Redesigning a nanobody against a bacterial ABM domain-containing protein

Target sequence: MYGLIGRMLSVDGQRDALLDLLLEGTGEMPGCVSYIVARDPKDPNGIWITEVWETQAHHMASLKLPAVQTTIAKARPIIAGFAERFETEPVLRS

Starting nanobody, numbered sequentially along the chain: DVQLQASGGGSVQAGGSLRLSCVASQNILPNANMGWYRQVPGSQRERVALINVRRTKYAGSVEGRFTISRDNAKNSIYLQMNNLKPEDSAVYYCRAHSFATYWGQGTQVTVSS

The predicted pose of the binder on its target:
């Protein structure tokens, strides 16, 4: 299992538009176990993204999917930056 | 496919200065989180400095001597290393992260007493 916990920052006033793009573009990704986007309640531009993948290679391959590429292209002008990023080893309930 | 190219390493005497550069092969994304790491043989890579849209952070051992900076127009980051010490000798790696994490090849820094 390969996990990611990251915080992305939107341009002012564009957080919900960025959330909508992320949810549209990540619906069907091979090897994705979980993909959760959340508002940061302490930062009006902050988005937390919690991801679980079968392997790191599945995560890297997902970035080449046409739907993901389209989402990245639409999101670029409303992403202000990338902040925290943590790699994890998820443990699933048996 | 994104490649990071680190350069500017070399040999200097203690108290000297070096400036490392890291250039990305293509525009990764606006304001990617970027950083410098270093590794001595037999040890894990340690974070030396990072820069994101909000702030810079430094390892305590280099604070006040090293400065990270970014030039988004050139897809580059830099590490200005002043008052170098023998314990700063290591292979230095640049890292960028956006939707994925990318590592550069190392550049050797050697500080002699």
């Amino acid at each position: 299992m390969y996990g990611l916990i990251g915080r992305m920052l939107s341009v002012d006033g564009q957080r919900d538009a960025l959330l909508d793009l992320l949810l549209e573009g990540t619906g069907e990704m091979p090897g994705c176990v979980s993909y959760i986007v959340a508002r940061d309640p302490k930062d009006p531009n902050g988005i937390w993204i919690t991801e679980v993948w079968e392997t790191q290679a599945h995560h890297m391959a997902s970035l080449k999917l046409p739907a993901v590429q389209t989402t990245i292209a639409k999101a670029r002008p409303i992403i202000a930056g990338f902040a925290e990023r943590f790699e994890t080893e998820p443990v699933l309930r048996s | 496919d994104v490649q990071l190219q680190a350069s500017g390493g070399g040999s200097v005497q203690a108290g000297g200065s070096l400036r490392l550069s890291c250039v990305a092969s293509q525009n990764i994304l606006p304001n990617a989180n970027m950083g410098w790491y270093r590794q001595v043989p037999g040890s894990q890579r340690e974070r030396v400095a990072l820069i994101n849209v909000r702030r810079t952070k430094y390892a305590g051992s280099v604070e006040g001597r090293f400065t990270i900076s970014r030039d988004n127009a050139k897809n580059s980051i830099y590490l200005q290393m002043n008052n170098l010490k023998p314990e700063d000798s290591a292979v230095y790696y640049c890292r960028a992260h956006s939707f994925a994490t990318y590592w550069g090849q190392g550049t050797q820094v050697t500080v002699s007493s």

All structures and binding outcomes here are computational predictions, and none has been measured.

1. Q: What happens with arginine in place of the nanobody's Asn27, phenylalanine in place of Pro30 and tyrosine in place of Asn31? A: Predicted binding hardly changes, so the start remains the working design. In CDR1, Tyr31 replaces a hydrogen bond to the target's Ala80 backbone with packing and hydrogen bonds at Arg76 and Phe82. The binder's Leu29 stops packing on those same residues, which may cancel the gain. Positions 27 and 30 only graze the target, before and after.

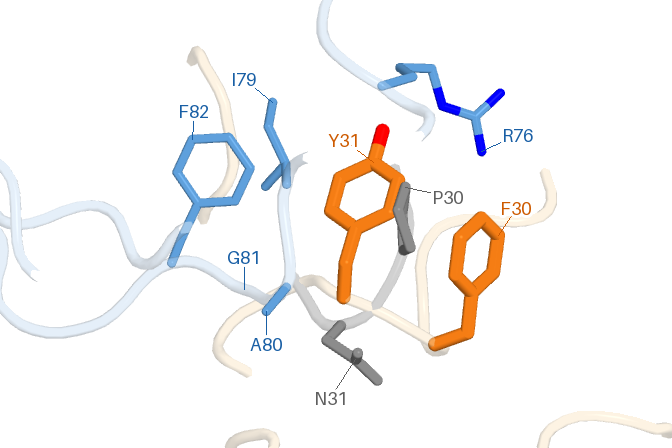
Tyr31 and Phe30 near target Arg76, Ala80 and Phe82, with old side chains gray, new ones orange and target residues blue. Each close-up shows one of several predicted models, with close polar atoms joined by dashes; the text counts only contacts that most of the models share.

2. Q: How does CDR1 take leucine in place of Ile28 and arginine in place of Ala32? A: The calculation disfavors the pair, and it is dropped. The original residues only brush the target's Arg76 and Phe82, respectively. The variant cannot be placed reliably, so contacts offer no explanation.

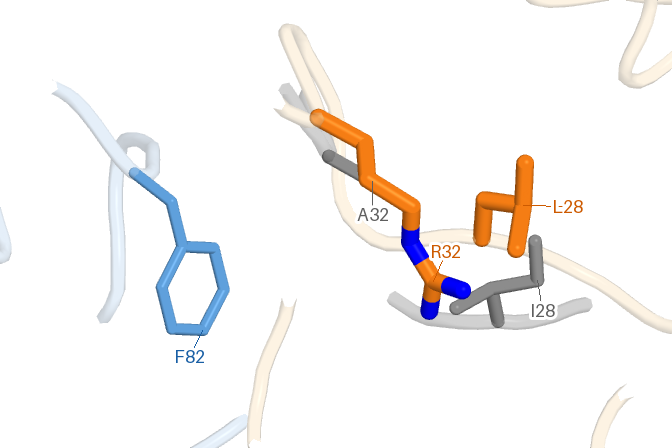
Arg32 and Leu28, shown with target Phe82.

3. Q: What about isoleucine in place of both Asn31 and Val53, with proline in place of Thr101? A: This variant is expected to be a stronger binder and becomes the working design. Ile31 packs against the target's Arg76, Ile79, Gly81 and Phe82, and its backbone hydrogen-bonds to that of Phe82. In CDR2, Ile53 extends valine's reach to target Ala80 and Ala83. In CDR3, Pro101 gives up a hydrogen bond to target Arg85 and rests on Glu87. Broader nonpolar packing probably helps, though no single mutation can be credited.

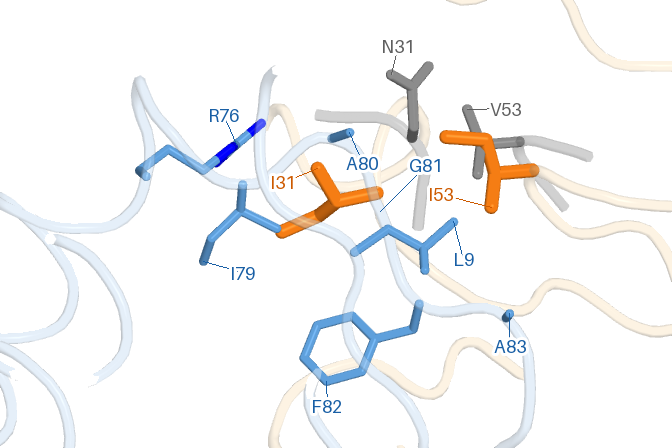
Ile31 and Ile53 beside target Leu9, Arg76 and Ile79 through Ala83.

4. Q: What comes of arginine in place of Asn33 and phenylalanine in place of Ser98? A: They are predicted to destabilize the complex severely, and neither is kept. Asn33 had bonded to the target's Ala83 backbone, while Ser98 touched Phe82 and bonded to Arg85. Two larger side chains might crowd this stretch, but there is no dependable pose to check.

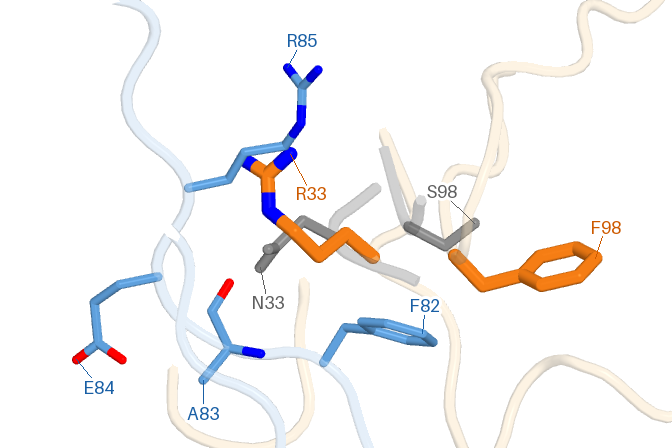
Arg33 and Phe98 with target Phe82 through Arg85.

5. Q: And arginine in place of Asn33, aspartate in place of His97 and tryptophan in place of Phe99? A: The combination is computed to be favorable, and all three carry forward. Phe99 sat in a hydrophobic pocket formed by the target's Met8, Leu63, Ile72, Ile79 and Phe82. Tryptophan keeps these partners and also reaches the helical residues Leu22 and Ala75, suggesting a fuller fit. Asp97 packs on target Arg85 as histidine did, now with a complementary charge. Arg33 loses the bond to target Ala83 and makes only glancing contact.

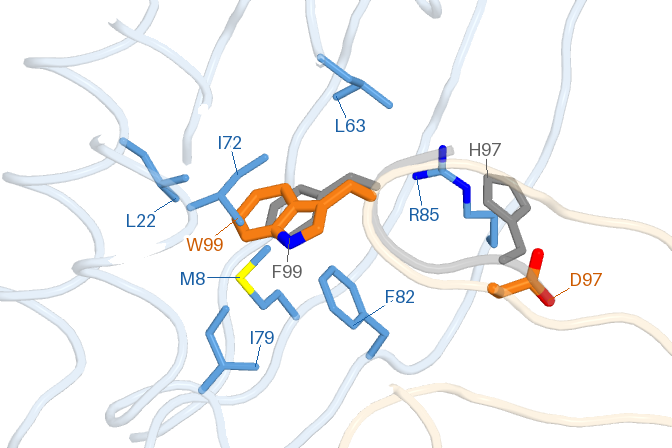
Trp99 and Asp97 with target Met8, Leu22, Leu63, Ile72, Phe82 and Arg85.

6. Q: How does CDR3 respond to tyrosine in place of Asp97, phenylalanine in place of Trp99 and glutamine in place of Pro101? A: A much weaker binder is expected, so the working design stands. No trustworthy pose emerges. The mutations remove the charge beside target Arg85, shrink the pocket residue and may loosen the loop near target Glu87, but their effects cannot be separated.

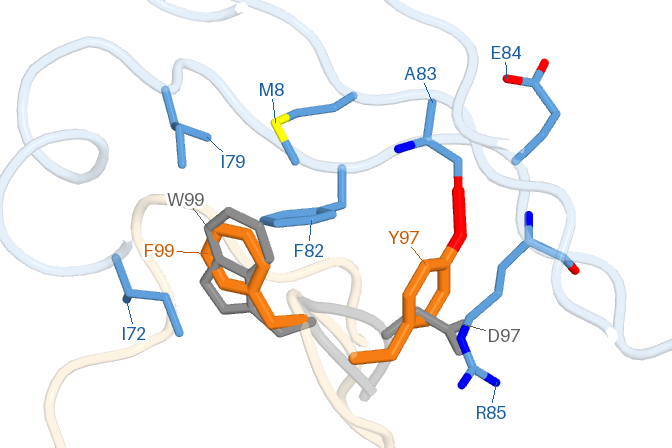
Phe99 and Tyr97 with target Met8, Ile72, Phe82 and Arg85.

7. Q: What follows from lysine in place of Arg33, tryptophan in place of Arg54 and serine in place of Asp97? A: The calculation strongly disfavors this variant, and it is set aside. Arg54 in CDR2 had packed on the target's Leu9 and formed a salt bridge with Asp43, which tryptophan cannot do. Serine also removes the charge near target Arg85. With the binding pose uncertain, the cause stays open.

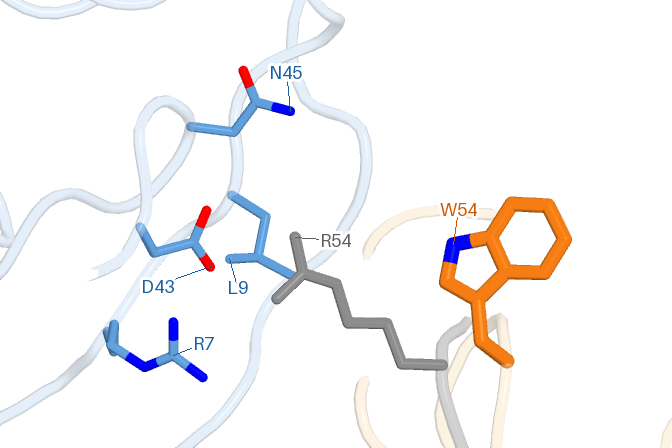
Trp54, laid onto the earlier design's pose, near target Arg7, Leu9 and Asp43.

8. Q: What does aspartate in place of Arg95 do? A: This single mutation is computed to be highly unfavorable and is discarded. Arg95, at the base of CDR3, formed a salt bridge with Glu87 on a target strand. Aspartate makes no lasting contact, and the binder's Pro101 also leaves Glu87. The likely cause is that a short acidic side chain cannot bridge to glutamate and may repel it.

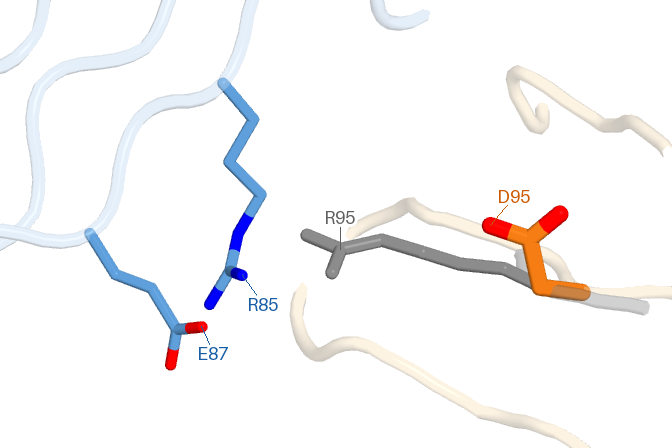
Asp95 with target Arg85 and Glu87.

9. Q: How does phenylalanine in place of Ser98 fare alone? A: It is predicted to stabilize the complex and joins the working design. Like serine, Phe98 packs on the target's Phe82, but it offers an aromatic ring and here also makes a backbone hydrogen bond to Arg85. That seems to outweigh Ile31 losing target Phe82 and Trp99 losing its bond to target His59. Arg33 and Phe98 were disfavored together in variant 4, so the intervening changes at 97 and 99 apparently matter.

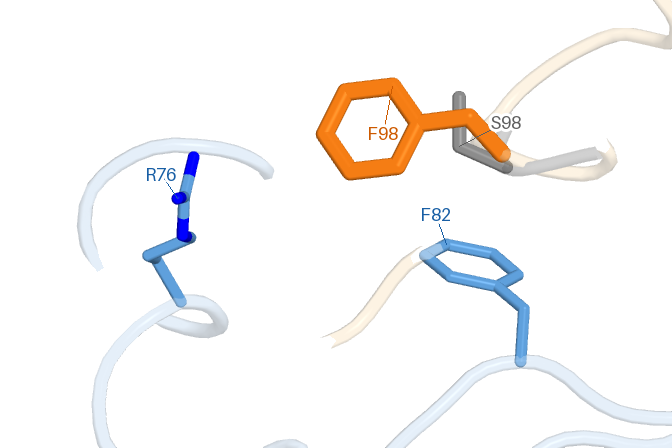
Phe98 beside target Arg76 and Phe82.

10. Q: What is the effect of isoleucine in place of Leu29 and phenylalanine in place of Trp99? A: The variant is expected to bind more weakly and is not retained. Phe99 still packs on the target's Ile72, Ile79 and Phe82 but loses Met8, Leu22, Leu63 and Ala75. An underfilled pocket is a plausible reason. CDR1 may contribute too, since position 29 loses its light touch on target Arg76 and Ile31 withdraws from Arg76 and Gly81.

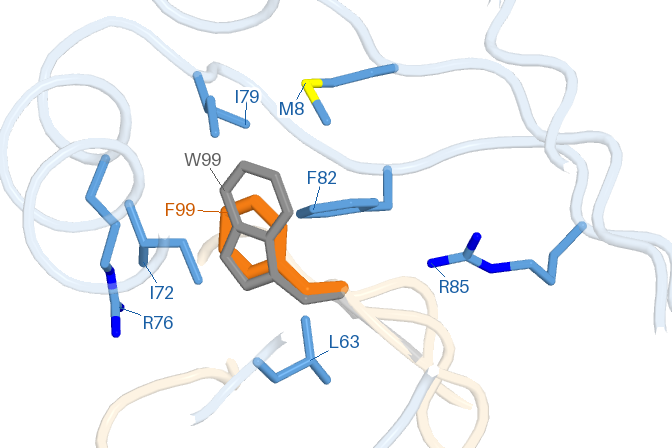
Phe99 among target Met8, Leu63, Ile72, Ile79 and Phe82.

11. Q: What about glycine in place of Ala100? A: The calculation shows essentially no preference, and alanine stays. Its methyl group packed on Met60 in a target helix, which glycine only skims. The binder's Arg33 gains packing on target Phe82 and Arg85 while Pro101 loses Arg85 and Glu87, so the shifts may balance.

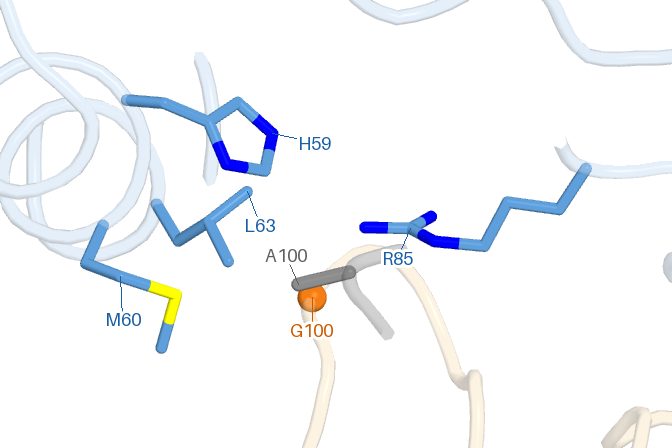
Gly100 near target His59, Met60, Leu63 and Arg85.

12. Q: What happens with serine in place of Arg33, lysine in place of Arg54 and asparagine in place of Trp99? A: Predicted binding weakens, leaving the working design unchanged. Ser33 still touches the target's Ala83, and Lys54 preserves the salt bridge with Asp43. Small, polar Asn99, however, retains only Leu63 from the target's pocket. That makes it the likeliest cause, despite a new salt bridge between the binder's Arg47 and target Glu84.

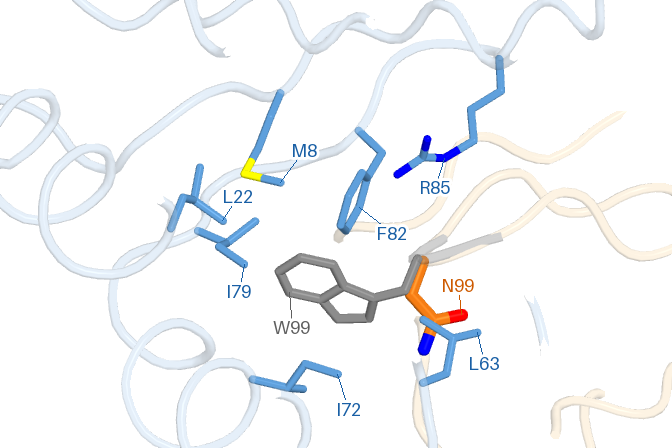
Asn99 with target Met8, Leu22, Leu63, Ile72, Ile79 and Phe82.

13. Q: How does tyrosine in place of Ile28 affect the complex? A: It is predicted to be sharply destabilizing, so isoleucine stays. Ile28 barely met the target's Arg76, and tyrosine finds no stable partner. Elsewhere, the binder's Arg33, Trp99 and Pro101 each lose some packing. Direct contacts do not explain so large a penalty; Ile28 may help shape CDR1.

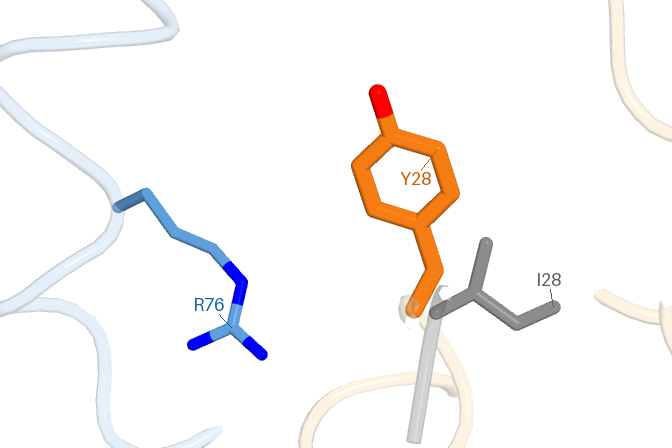
Tyr28, shown with target Arg76.

14. Q: What comes of asparagine in place of Arg33 and glutamate in place of Arg55? A: The calculation favors the pair, which enters the working design. The restored Asn33 packs on the target's Glu84 as well as Ala83. Framework residue Arg47 gains a salt bridge to that glutamate, Asp97 packs against it, and Arg95 bonds to the target's Arg85 backbone. These same gains appeared with Ser33, suggesting that a smaller residue at 33 makes room. Position 55 has no persistent contact either way, although its charge reversal could contribute.

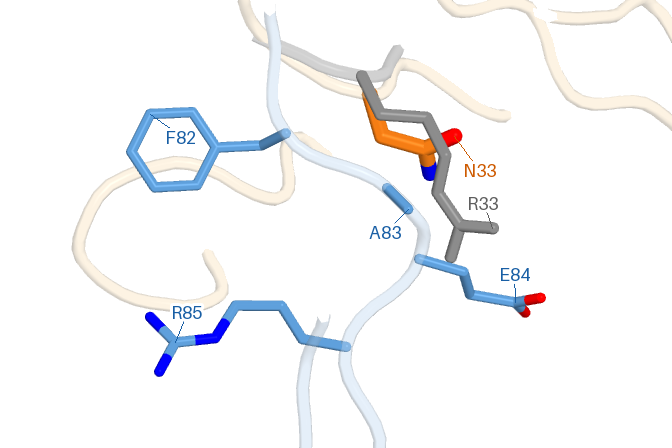
Asn33 beside target Phe82 through Arg85.

15. Q: And leucine in place of both Ile28 and Arg54, with tyrosine in place of Ile31? A: These are computed to be unfavorable and are left out. Leu54 keeps the target's Leu9 but forfeits the salt bridge to Asp43. Tyr31 holds the backbone bond with target Phe82 while trading Ala80 and Gly81 for Ile79. Leu28 makes no steady contact, yet may disturb the loop. Any of the three could be responsible.

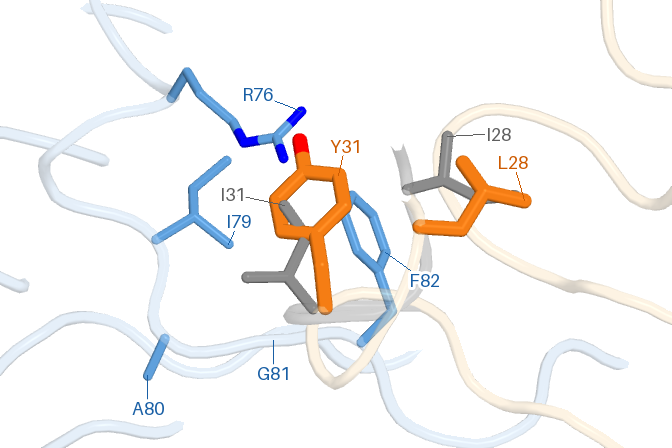
Tyr31 and Leu28 with target Arg76 and Ile79 through Phe82.

16. Q: What results from isoleucine in place of Asn33, threonine in place of Arg54 and tyrosine in place of Phe98? A: Expected binding is about level, and the working design is retained. Ile33 adds packing on the target's Phe82, and Tyr98 adds a hydrogen bond to Arg76. These may offset the loss of the salt bridges from binder position 54 to target Asp43 and from binder Arg47 to target Glu84.

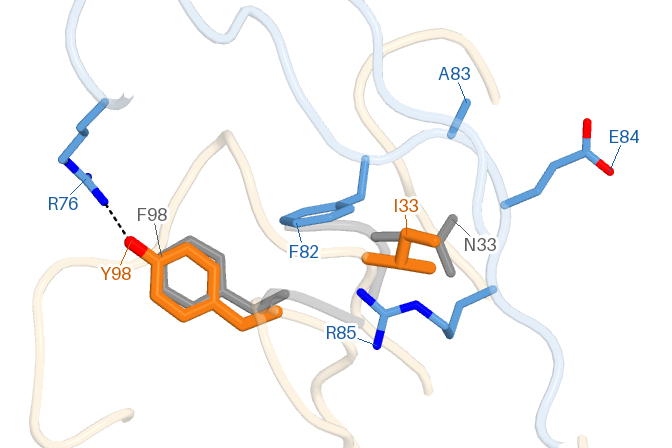
Ile33 and Tyr98 with target Arg76 and Phe82 through Arg85.

The best design overall is variant 14, predicted to bind far more strongly than the start. It carries Ile31, Ile53, Glu55, Asp97, Phe98, Trp99 and Pro101.

Final sequence: DVQLQASGGGSVQAGGSLRLSCVASQNILPIANMGWYRQVPGSQRERVALINIRETKYAGSVEGRFTISRDNAKNSIYLQMNNLKPEDSAVYYCRADFWAPYWGQGTQVTVSS

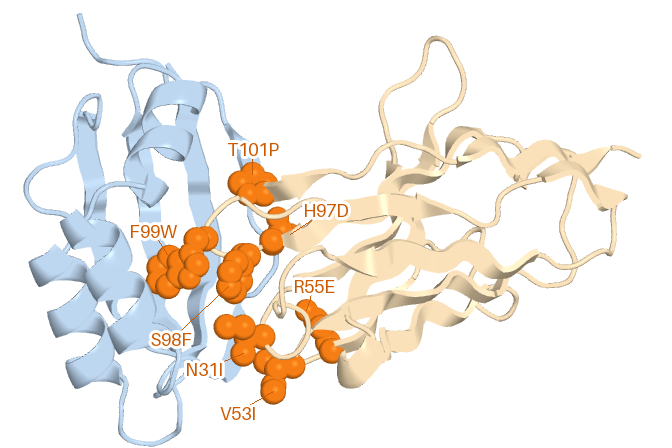
The final complex, with the target pale blue, the binder pale orange and side chains that differ from the start as orange spheres.

For this target, the predictions favor a large aromatic residue at binder position 99, with tryptophan filling the pocket of Met8, Leu22, Leu63, Ile72, Ala75, Ile79 and Phe82. They also favor an aromatic ring at 98 against the target's Phe82, and designs with isoleucine at 31 along its Arg76 and Ala80 through Phe82.

Around this core, the favored design matches charges. The binder's Arg95 pairs with target Glu87, and its Asp97 lies against Arg85. Its Arg47 reaches target Glu84, apparently helped by a compact residue at 33. Its Arg54 pairs with target Asp43, though that loss seems possible to offset.

The calculations argue against aspartate at binder position 95, shrinking Trp99, and replacing Ile28, especially with tyrosine, even though that residue hardly meets the target.